# Side-chain changes in an antibody Fv against an XRE-family regulator

The target was an XRE-family transcriptional regulator, or possibly one domain of it.

Target sequence: MEKINNNLTSWDDHLDNKYGKQGTTTREKYEQEFEAFKIGVLIQEARKKQHLTQEQLAEKVGTTKNYISRIENNASDIRLSTLMRIISEGLGGHLKLSVDI

Starting Fv, numbered sequentially along each chain: VH: QVQLVQSGAEVKKPGSSVKVSCKASGGTLYFYRVSWVRQAPGQGLEWMGWILQLRDTTNYAQKFQGRVIITADESSNTAYMELNSLKSEDTAVYYCAKGQGVIYIEFPGDQDAIRPIWGQGTMVTVSS VL: DIVLTQTPLSLPVSLGDQASISCRSSQSLLNSDGNTDLHWYLQKPGQSPKLLIYKVSNRFSGVPDRFSGSGSGTDFTLKISRVEAEDLGVYFCSQKGRGARLTFGAGTKLELK

Backbone model:
């Protein structure tokens, strides 16, 4: 049912509209900078704030504990859209990027 | 519930240096600009600069460029401000402050995402 | 850097008065995204500053509705409709500009006549 994926689709569309589609030079540059942001640390802090184990978070998003562990240790092969799905579906939050001019 | 606790008051002689610490608990500083702001007795607020560990960058107010060094230690979750070549005019309360994160997770009903968090202040007195 | 000029520097009032504090910037604070990062703080003796109004006109959580902010471009105003004793102290405007560089107004001391 596509309703399950509405928030993920919205984030993918937002990223596409703002930074270009996957595979473009602009989008790849943005994704590279995002790897340096250590989003896994944010996810771990948010998980602990909600009193969830890695296994419980994994169950909520339909993955394994080991995969959550890799995400929290900032594995470089995890796409930003996957991180946003874990945050929204698993933790009930929204990843925000502040743009300073 | 992030809290910022600063090191204690200091008395310094002209020409010396001071290094004030700002330790965070309840969350990492890594994603946030941590600013240093001072206030001389009876005076207004004066921004000195910030550090952003996420991008390993600093930005200093022009007045303090060359005299101030702002650093951070990720493992201790502590930011530092060092002011060199102290003068009597540097007598002030020095604050660290955490603003809105460059990147963060926002939860529905949690309105603390925009709340600035200030340390308690560190009095630095420069006298002969 | 952007200069913020507050007037008056001292504002004597009686309790129940209306109060109005001006903050003028040396250049427009309108960002390209349509936002204006002009904020108002209250500082009481011996305390760190407390946020009252953010982005020109938005009251921060817990701030009474007798406080209001307005303005655009270079001219901004903080109004207190009925001053209470707890409102006494020093009010600062602040701005966040390019490079997240901050500046503050010199402050306005709200005090009893």

All structures and binding effects described here were computed, and none was measured.

## 1. Heavy-chain R33Y, Q100R, I103Y and F107P

Together, heavy-chain R33Y, Q100R, I103Y and F107P were predicted to weaken binding severely. In the starting design, heavy-chain Arg33 formed a salt bridge with target Asp100, Ile103 lay among target Phe34, Phe37, Ile39, Leu42, Leu95 and Leu97, and Phe107 covered target Ala46 and Leu91 to Gly93. The mutant could not be placed reliably, leaving the responsible change unidentified.

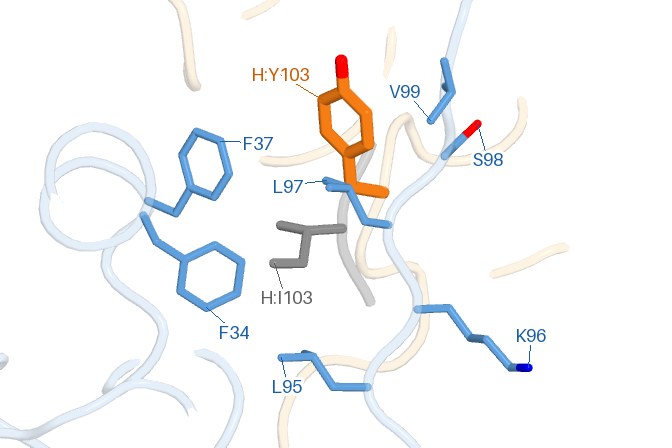
Heavy-chain I103Y overlaid on the earlier pose near target Phe34, Phe37, Leu95 and Leu97, with the old side chain gray, the new one orange and target residues blue. Throughout, dashed lines are the polar contacts of just the one model drawn; only those that persist from model to model count as bonds in the text.

## 2. Heavy-chain I103M

Heavy-chain I103M was predicted to be harmless but no help. This CDR-H3 methionine kept target Phe34, Leu42 and Leu95 while losing Phe37, Ile39 and Leu97, suggesting that the hydrophobic patch tolerated a flexible nonpolar substitute. The starting design remained the current lead.

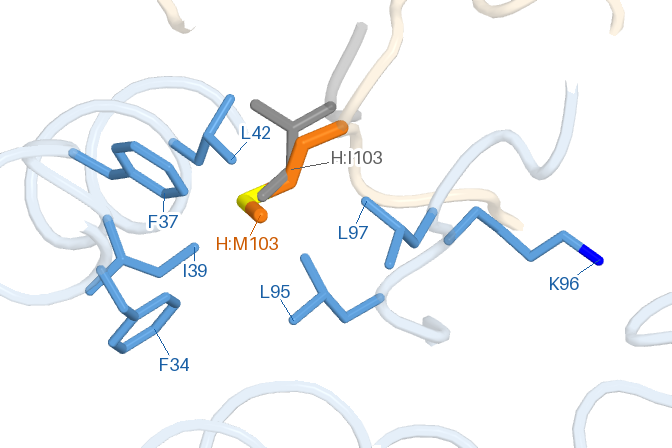
Heavy-chain I103M among target Phe34, Leu42 and Leu95.

## 3. Heavy-chain F31V, R33Y, L54V and G101E

With heavy-chain F31V, R33Y, L54V and G101E, the modelled interface deteriorated. In CDR-H1, Phe31 had rested on target Lys38, Val41 and Leu42, whereas the smaller valine reached only Leu42. Heavy-chain Tyr33 could not replace the salt bridge to target Asp100, while heavy-chain Val54 still met target Phe37. Lost packing and charge pairing may both have contributed.

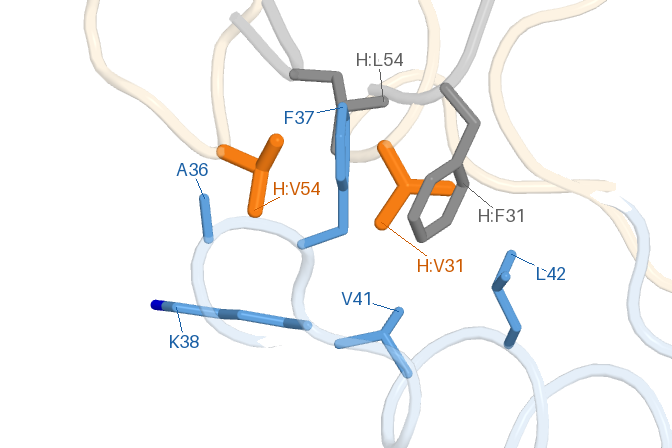
Heavy-chain F31V and L54V beside target Phe37, Lys38, Val41 and Leu42.

## 4. Heavy-chain F107I and light-chain G99Y

Heavy-chain F107I with light-chain G99Y was predicted to strengthen binding, and this mutant became the current lead. Heavy-chain Ile107 only grazed the target surface that phenylalanine had covered, and light-chain Tyr99 lost glycine's backbone hydrogen bond to target Ile101. Heavy-chain Asp112 newly met target Lys49, but the contacts did not readily explain the gain.

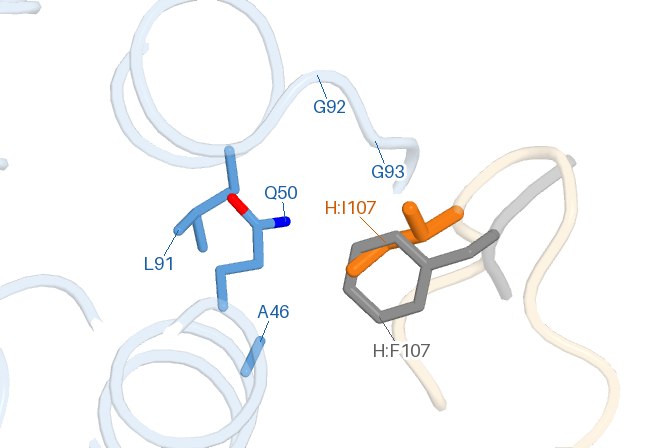
Heavy-chain F107I near target Gln50, Leu91 and Gly93.

## 5. Heavy-chain I103L

Heavy-chain I103L was expected to help and was carried forward. Leucine touched the same target residues as isoleucine in the current lead: Phe37, Leu42, Leu95 and Leu97. Nearby, heavy-chain Ile105 regained contact with target Gly93. Moving the side-chain branch away from the backbone may have improved the fit without adding bulk.

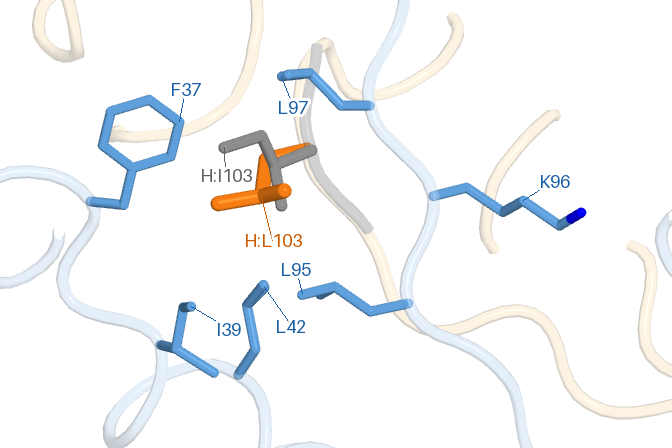
Heavy-chain I103L against target Phe37, Leu42, Leu95 and Leu97.

## 6. Heavy-chain T28L, F31W and E106L and light-chain R98P

Combining heavy-chain T28L, F31W and E106L with light-chain R98P was predicted to be harmful. Heavy-chain Trp31 kept phenylalanine's packing and added a hydrogen bond to target Glu45. However, heavy-chain Leu28 traded a backbone hydrogen bond to Glu45 for packing, and heavy-chain Leu106 gave up the salt bridge to target Lys96. No change could be blamed individually.

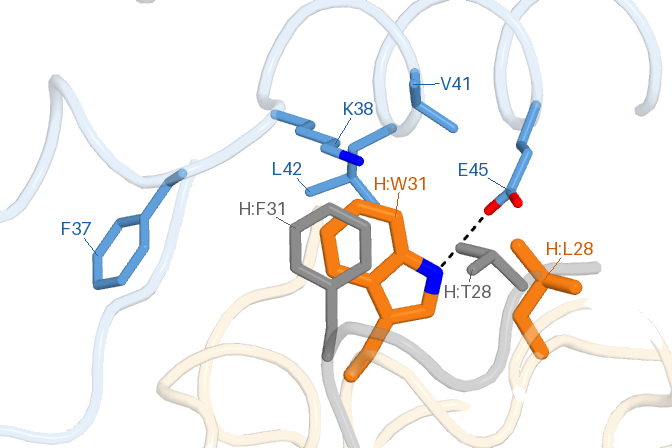
Heavy-chain F31W and T28L beside target Lys38, Val41, Leu42 and Glu45.

## 7. Heavy-chain R33Y, G101A, V102L and L103F

The modelled interface deteriorated sharply with heavy-chain R33Y, G101A, V102L and L103F. Heavy-chain Phe103 added contact with target Trp11, and heavy-chain Leu102 packed against target Leu97 and Ser98, while the salt bridge to target Asp100 became a hydrogen bond. The added contacts may have failed to offset crowding or the missing charge.

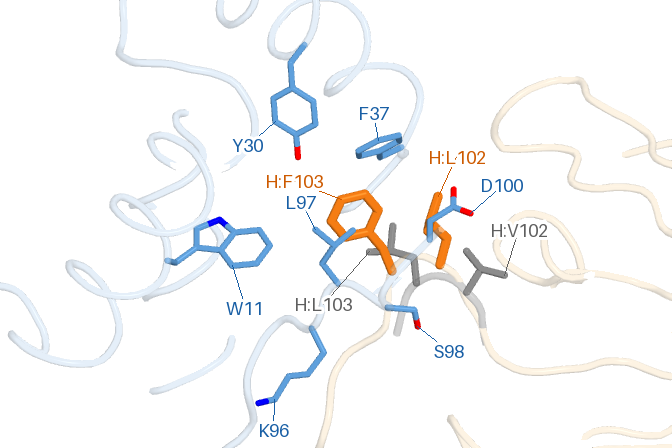
Heavy-chain L103F and V102L near target Trp11, Phe37, Leu97 and Ser98.

## 8. Heavy-chain I107Y

Heavy-chain I107Y was expected to hurt. Where isoleucine had made only glancing contact, tyrosine hydrogen-bonded to target Gln50 and lay against Gly92 and Gly93. Elsewhere, heavy-chain Leu103 lost target Leu42, heavy-chain Ile105 lost target Ile43, and heavy-chain Asp110 lost its salt bridge to target Lys49. The ring apparently gained local contacts at the expense of the surrounding loop.

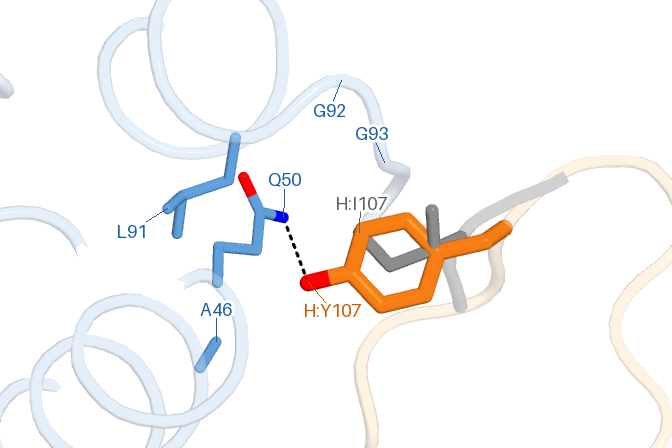
Heavy-chain I107Y beside target Gln50, Gly92 and Gly93.

## 9. Heavy-chain T28R, G101R, Y104S and D110T

Heavy-chain T28R, G101R, Y104S and D110T were predicted to be very harmful in combination, and no dependable pose emerged. The mutant lacked both the tyrosine ring that had lain against target Lys96 and the aspartate that had paired with target Lys49. Either loss, or the added arginines, could have mattered.

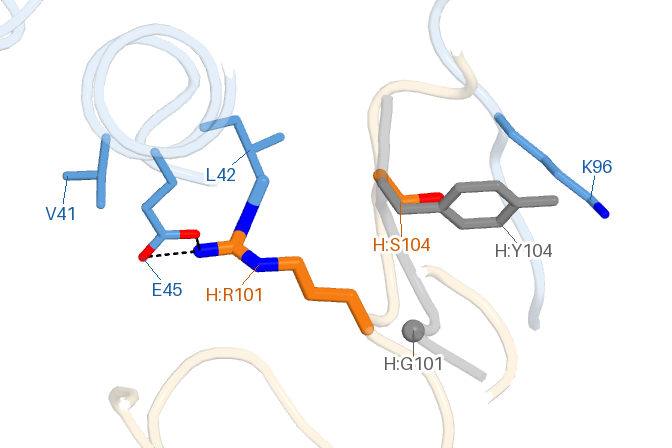
Heavy-chain Y104S and G101R, shown with target Val41, Leu42, Glu45 and Lys96.

## 10. Heavy-chain I105H

On its own, heavy-chain I105H was predicted to weaken binding drastically, leaving the mutant's placement uncertain. Isoleucine had nestled among target Leu42, Ile43, Ile87 and Gly93. A flat, polar imidazole probably suited this nonpolar site poorly, marking the position as a likely anchor.

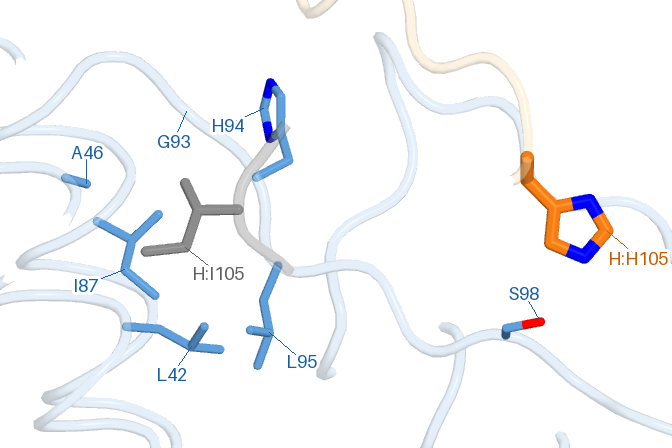
Heavy-chain I105H overlaid on the earlier pose near target Leu42, Ile87 and Gly93.

## 11. Heavy-chain V102L and light-chain R98W

Heavy-chain V102L paired with light-chain R98W was expected to hurt. The leucine kept valine's backbone hydrogen bond to target Ser98 and added packing there, while neither light-chain residue engaged the target consistently. These contacts did not account for the decline.

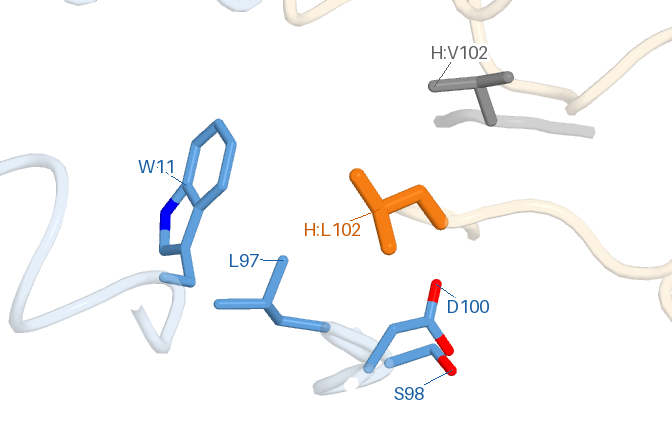
Heavy-chain V102L near target Leu97 and Ser98.

## 12. Heavy-chain V34I and E106S and light-chain N31D and A100G

With heavy-chain V34I and E106S and light-chain N31D and A100G, the modelled interface improved, making this mutant the current lead. Heavy-chain Ser106 kept the backbone hydrogen bond to target His94 and the packing against Lys96, so glutamate's salt bridge appeared dispensable. Heavy-chain Asp110 gained packing against target Lys49. The other changed residues made little or no target contact, and the source of the gain remained unresolved.

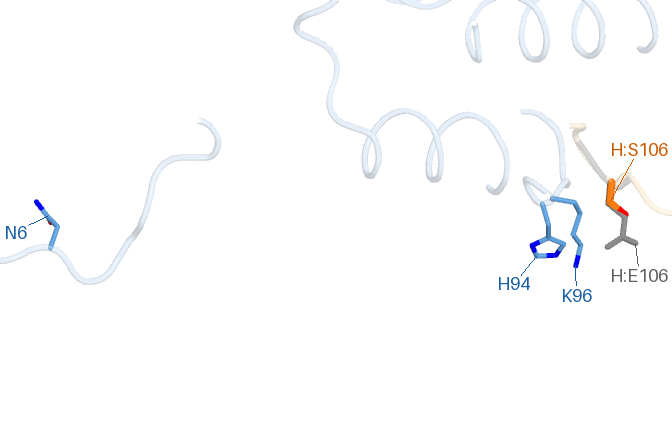
Heavy-chain E106S beside target His94 and Lys96.

## 13. Heavy-chain F31Y, S106D, I107P and Q111D

Heavy-chain F31Y, S106D, I107P and Q111D were together expected to hurt badly, and the model settled on no reliable pose. Proline may have distorted CDR-H3 just beyond its backbone pairing with target His94, although the added acidic groups, or a hydroxyl near target Val41 and Leu42, could also have contributed.

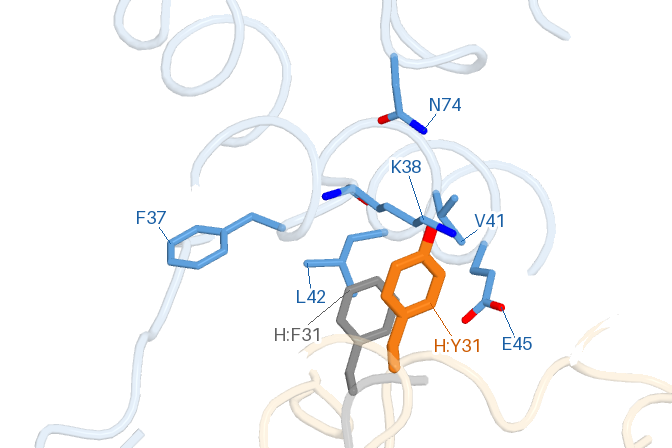
Heavy-chain F31Y overlaid on the earlier pose near target Lys38, Val41 and Leu42.

## 14. Heavy-chain Y104K and light-chain Y99F

Heavy-chain Y104K with light-chain Y99F was predicted to weaken binding greatly. The new lysine retained the backbone hydrogen bond to target Lys96 but lost tyrosine's packing and brought like charges close. This plausibly outweighed the packing and backbone hydrogen bond that light-chain Phe99 gained with target Asp100.

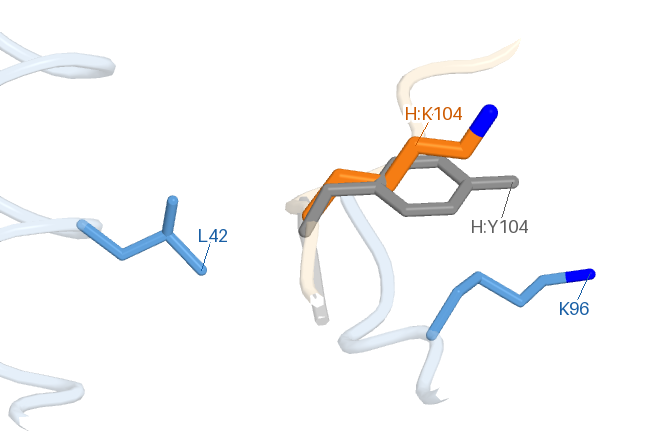
Heavy-chain Y104K with target Lys96 and Leu42.

## 15. Heavy-chain Y30D and F31W

The modelled interface deteriorated under heavy-chain Y30D and F31W. Heavy-chain Tyr30 had hydrogen-bonded to the backbone of target Ala36 and packed against Ala36 and Lys38; the shorter aspartate held none of these contacts. Heavy-chain Trp31 hydrogen-bonded to target Glu45 but left Lys38. CDR-H1 thus seemed to lose part of its hold on the target helix.

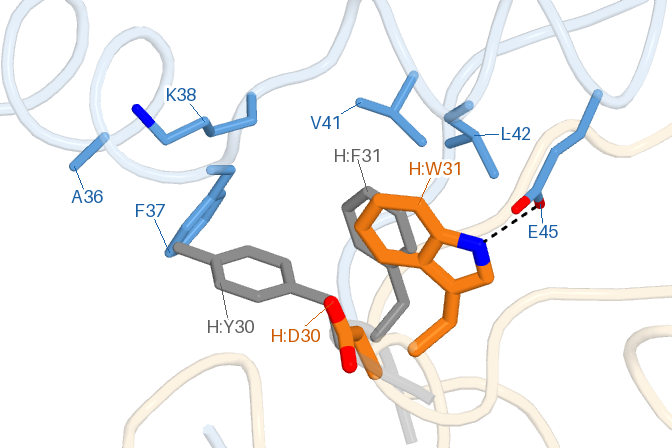
Heavy-chain F31W and Y30D near target Ala36, Lys38 and Glu45.

## 16. Heavy-chain T28K and L103W

Heavy-chain T28K and L103W were jointly predicted to be highly harmful. Heavy-chain Trp103 reached target Phe34 but lost Phe37 and Leu42, and the pose shifted, as if the indole were too large. Backbone hydrogen bonding from heavy-chain position 28 to target Glu45 disappeared, as did heavy-chain Tyr30's bond to target Ala36.

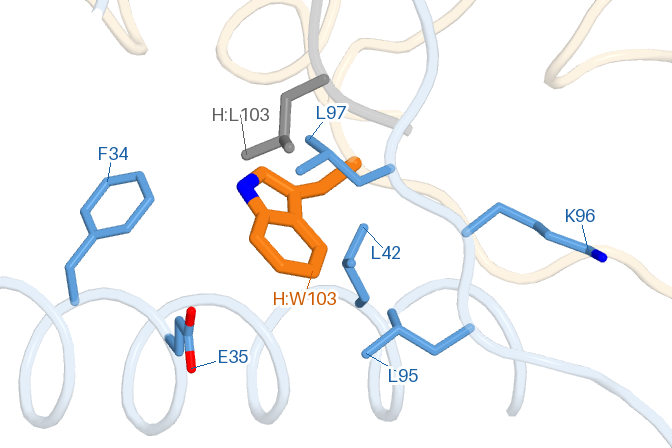
Heavy-chain L103W near target Phe34, Leu95 and Leu97, with the old binder laid onto the new pose.

## 17. Heavy-chain Y30F, V102I, L103F and I107P

Heavy-chain Y30F, V102I, L103F and I107P were predicted to weaken binding markedly, and no trustworthy pose was found. The mutant removed the hydroxyl available to bond with target Ala36 and repeated the phenylalanine and proline seen in earlier unfavorable combinations. Their separate effects could not be distinguished.

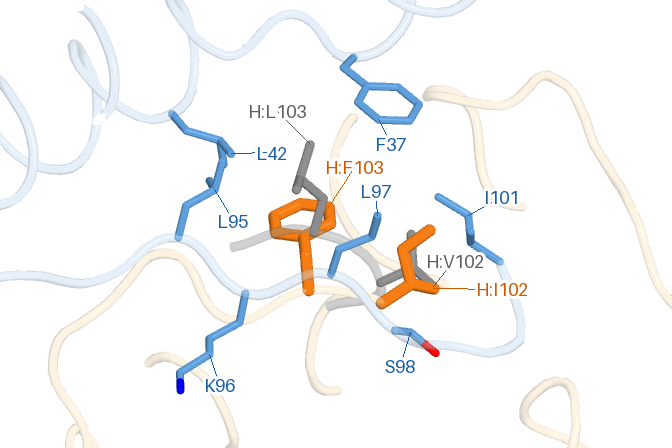
Heavy-chain L103F and V102I overlaid on the earlier pose near target Phe37, Leu95, Leu97 and Ser98.

## The final design and the target's preferences

Mutant 12 was the best overall, with a confidently modelled interface and predicted binding far better than at the start. It carried heavy-chain V34I, I103L, E106S and F107I and light-chain N31D, G99Y and A100G.

Final sequence: VH: QVQLVQSGAEVKKPGSSVKVSCKASGGTLYFYRISWVRQAPGQGLEWMGWILQLRDTTNYAQKFQGRVIITADESSNTAYMELNSLKSEDTAVYYCAKGQGVLYISIPGDQDAIRPIWGQGTMVTVSS VL: DIVLTQTPLSLPVSLGDQASISCRSSQSLLDSDGNTDLHWYLQKPGQSPKLLIYKVSNRFSGVPDRFSGSGSGTDFTLKISRVEAEDLGVYFCSQKGRYGRLTFGAGTKLELK

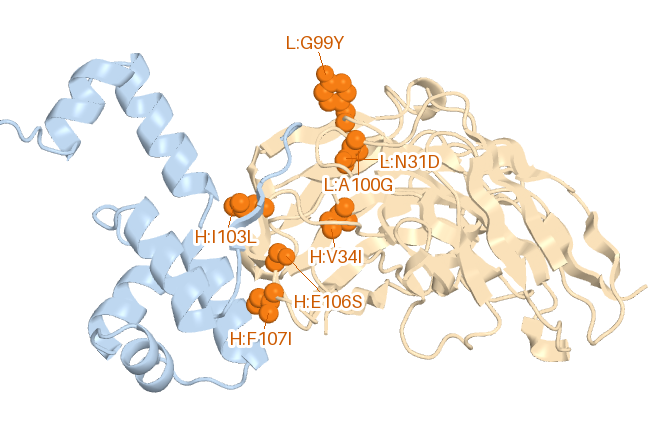
The final complex, with the target pale blue, the binder pale orange and side chains that differ from the start as orange spheres.

The predictions favored a CDR-H3 whose backbone paired with target His94, Lys96 and Ser98 through heavy-chain Ser106, Tyr104 and Val102. Between these positions, they favored medium-sized aliphatic side chains: heavy-chain Leu103 against target Phe37, Leu42, Leu95 and Leu97, and heavy-chain Ile105 against target Leu42, Ile43 and Ile87. Serine sufficed at heavy-chain position 106, and isoleucine was preferred to tyrosine at 107.

Around this core, the best models kept the rings of heavy-chain Tyr30 and Phe31 on the target helix and Tyr104 against target Lys96. They also retained salt bridges from heavy-chain Arg33 to target Asp100, heavy-chain Glu74 to target Lys38, and heavy-chain Asp110 and Asp112 to target Lys49, although none was tested alone.

In the heavy chain, the predictions argued most directly against histidine at 105 and tyrosine at 107. Aromatic residues at 103, proline at 107, and replacement of Arg33 or Tyr104 also appeared worth avoiding, though these were seen only alongside other changes. Overall, the models favored side chains that fitted without disturbing their neighbors over larger ones that merely added contacts.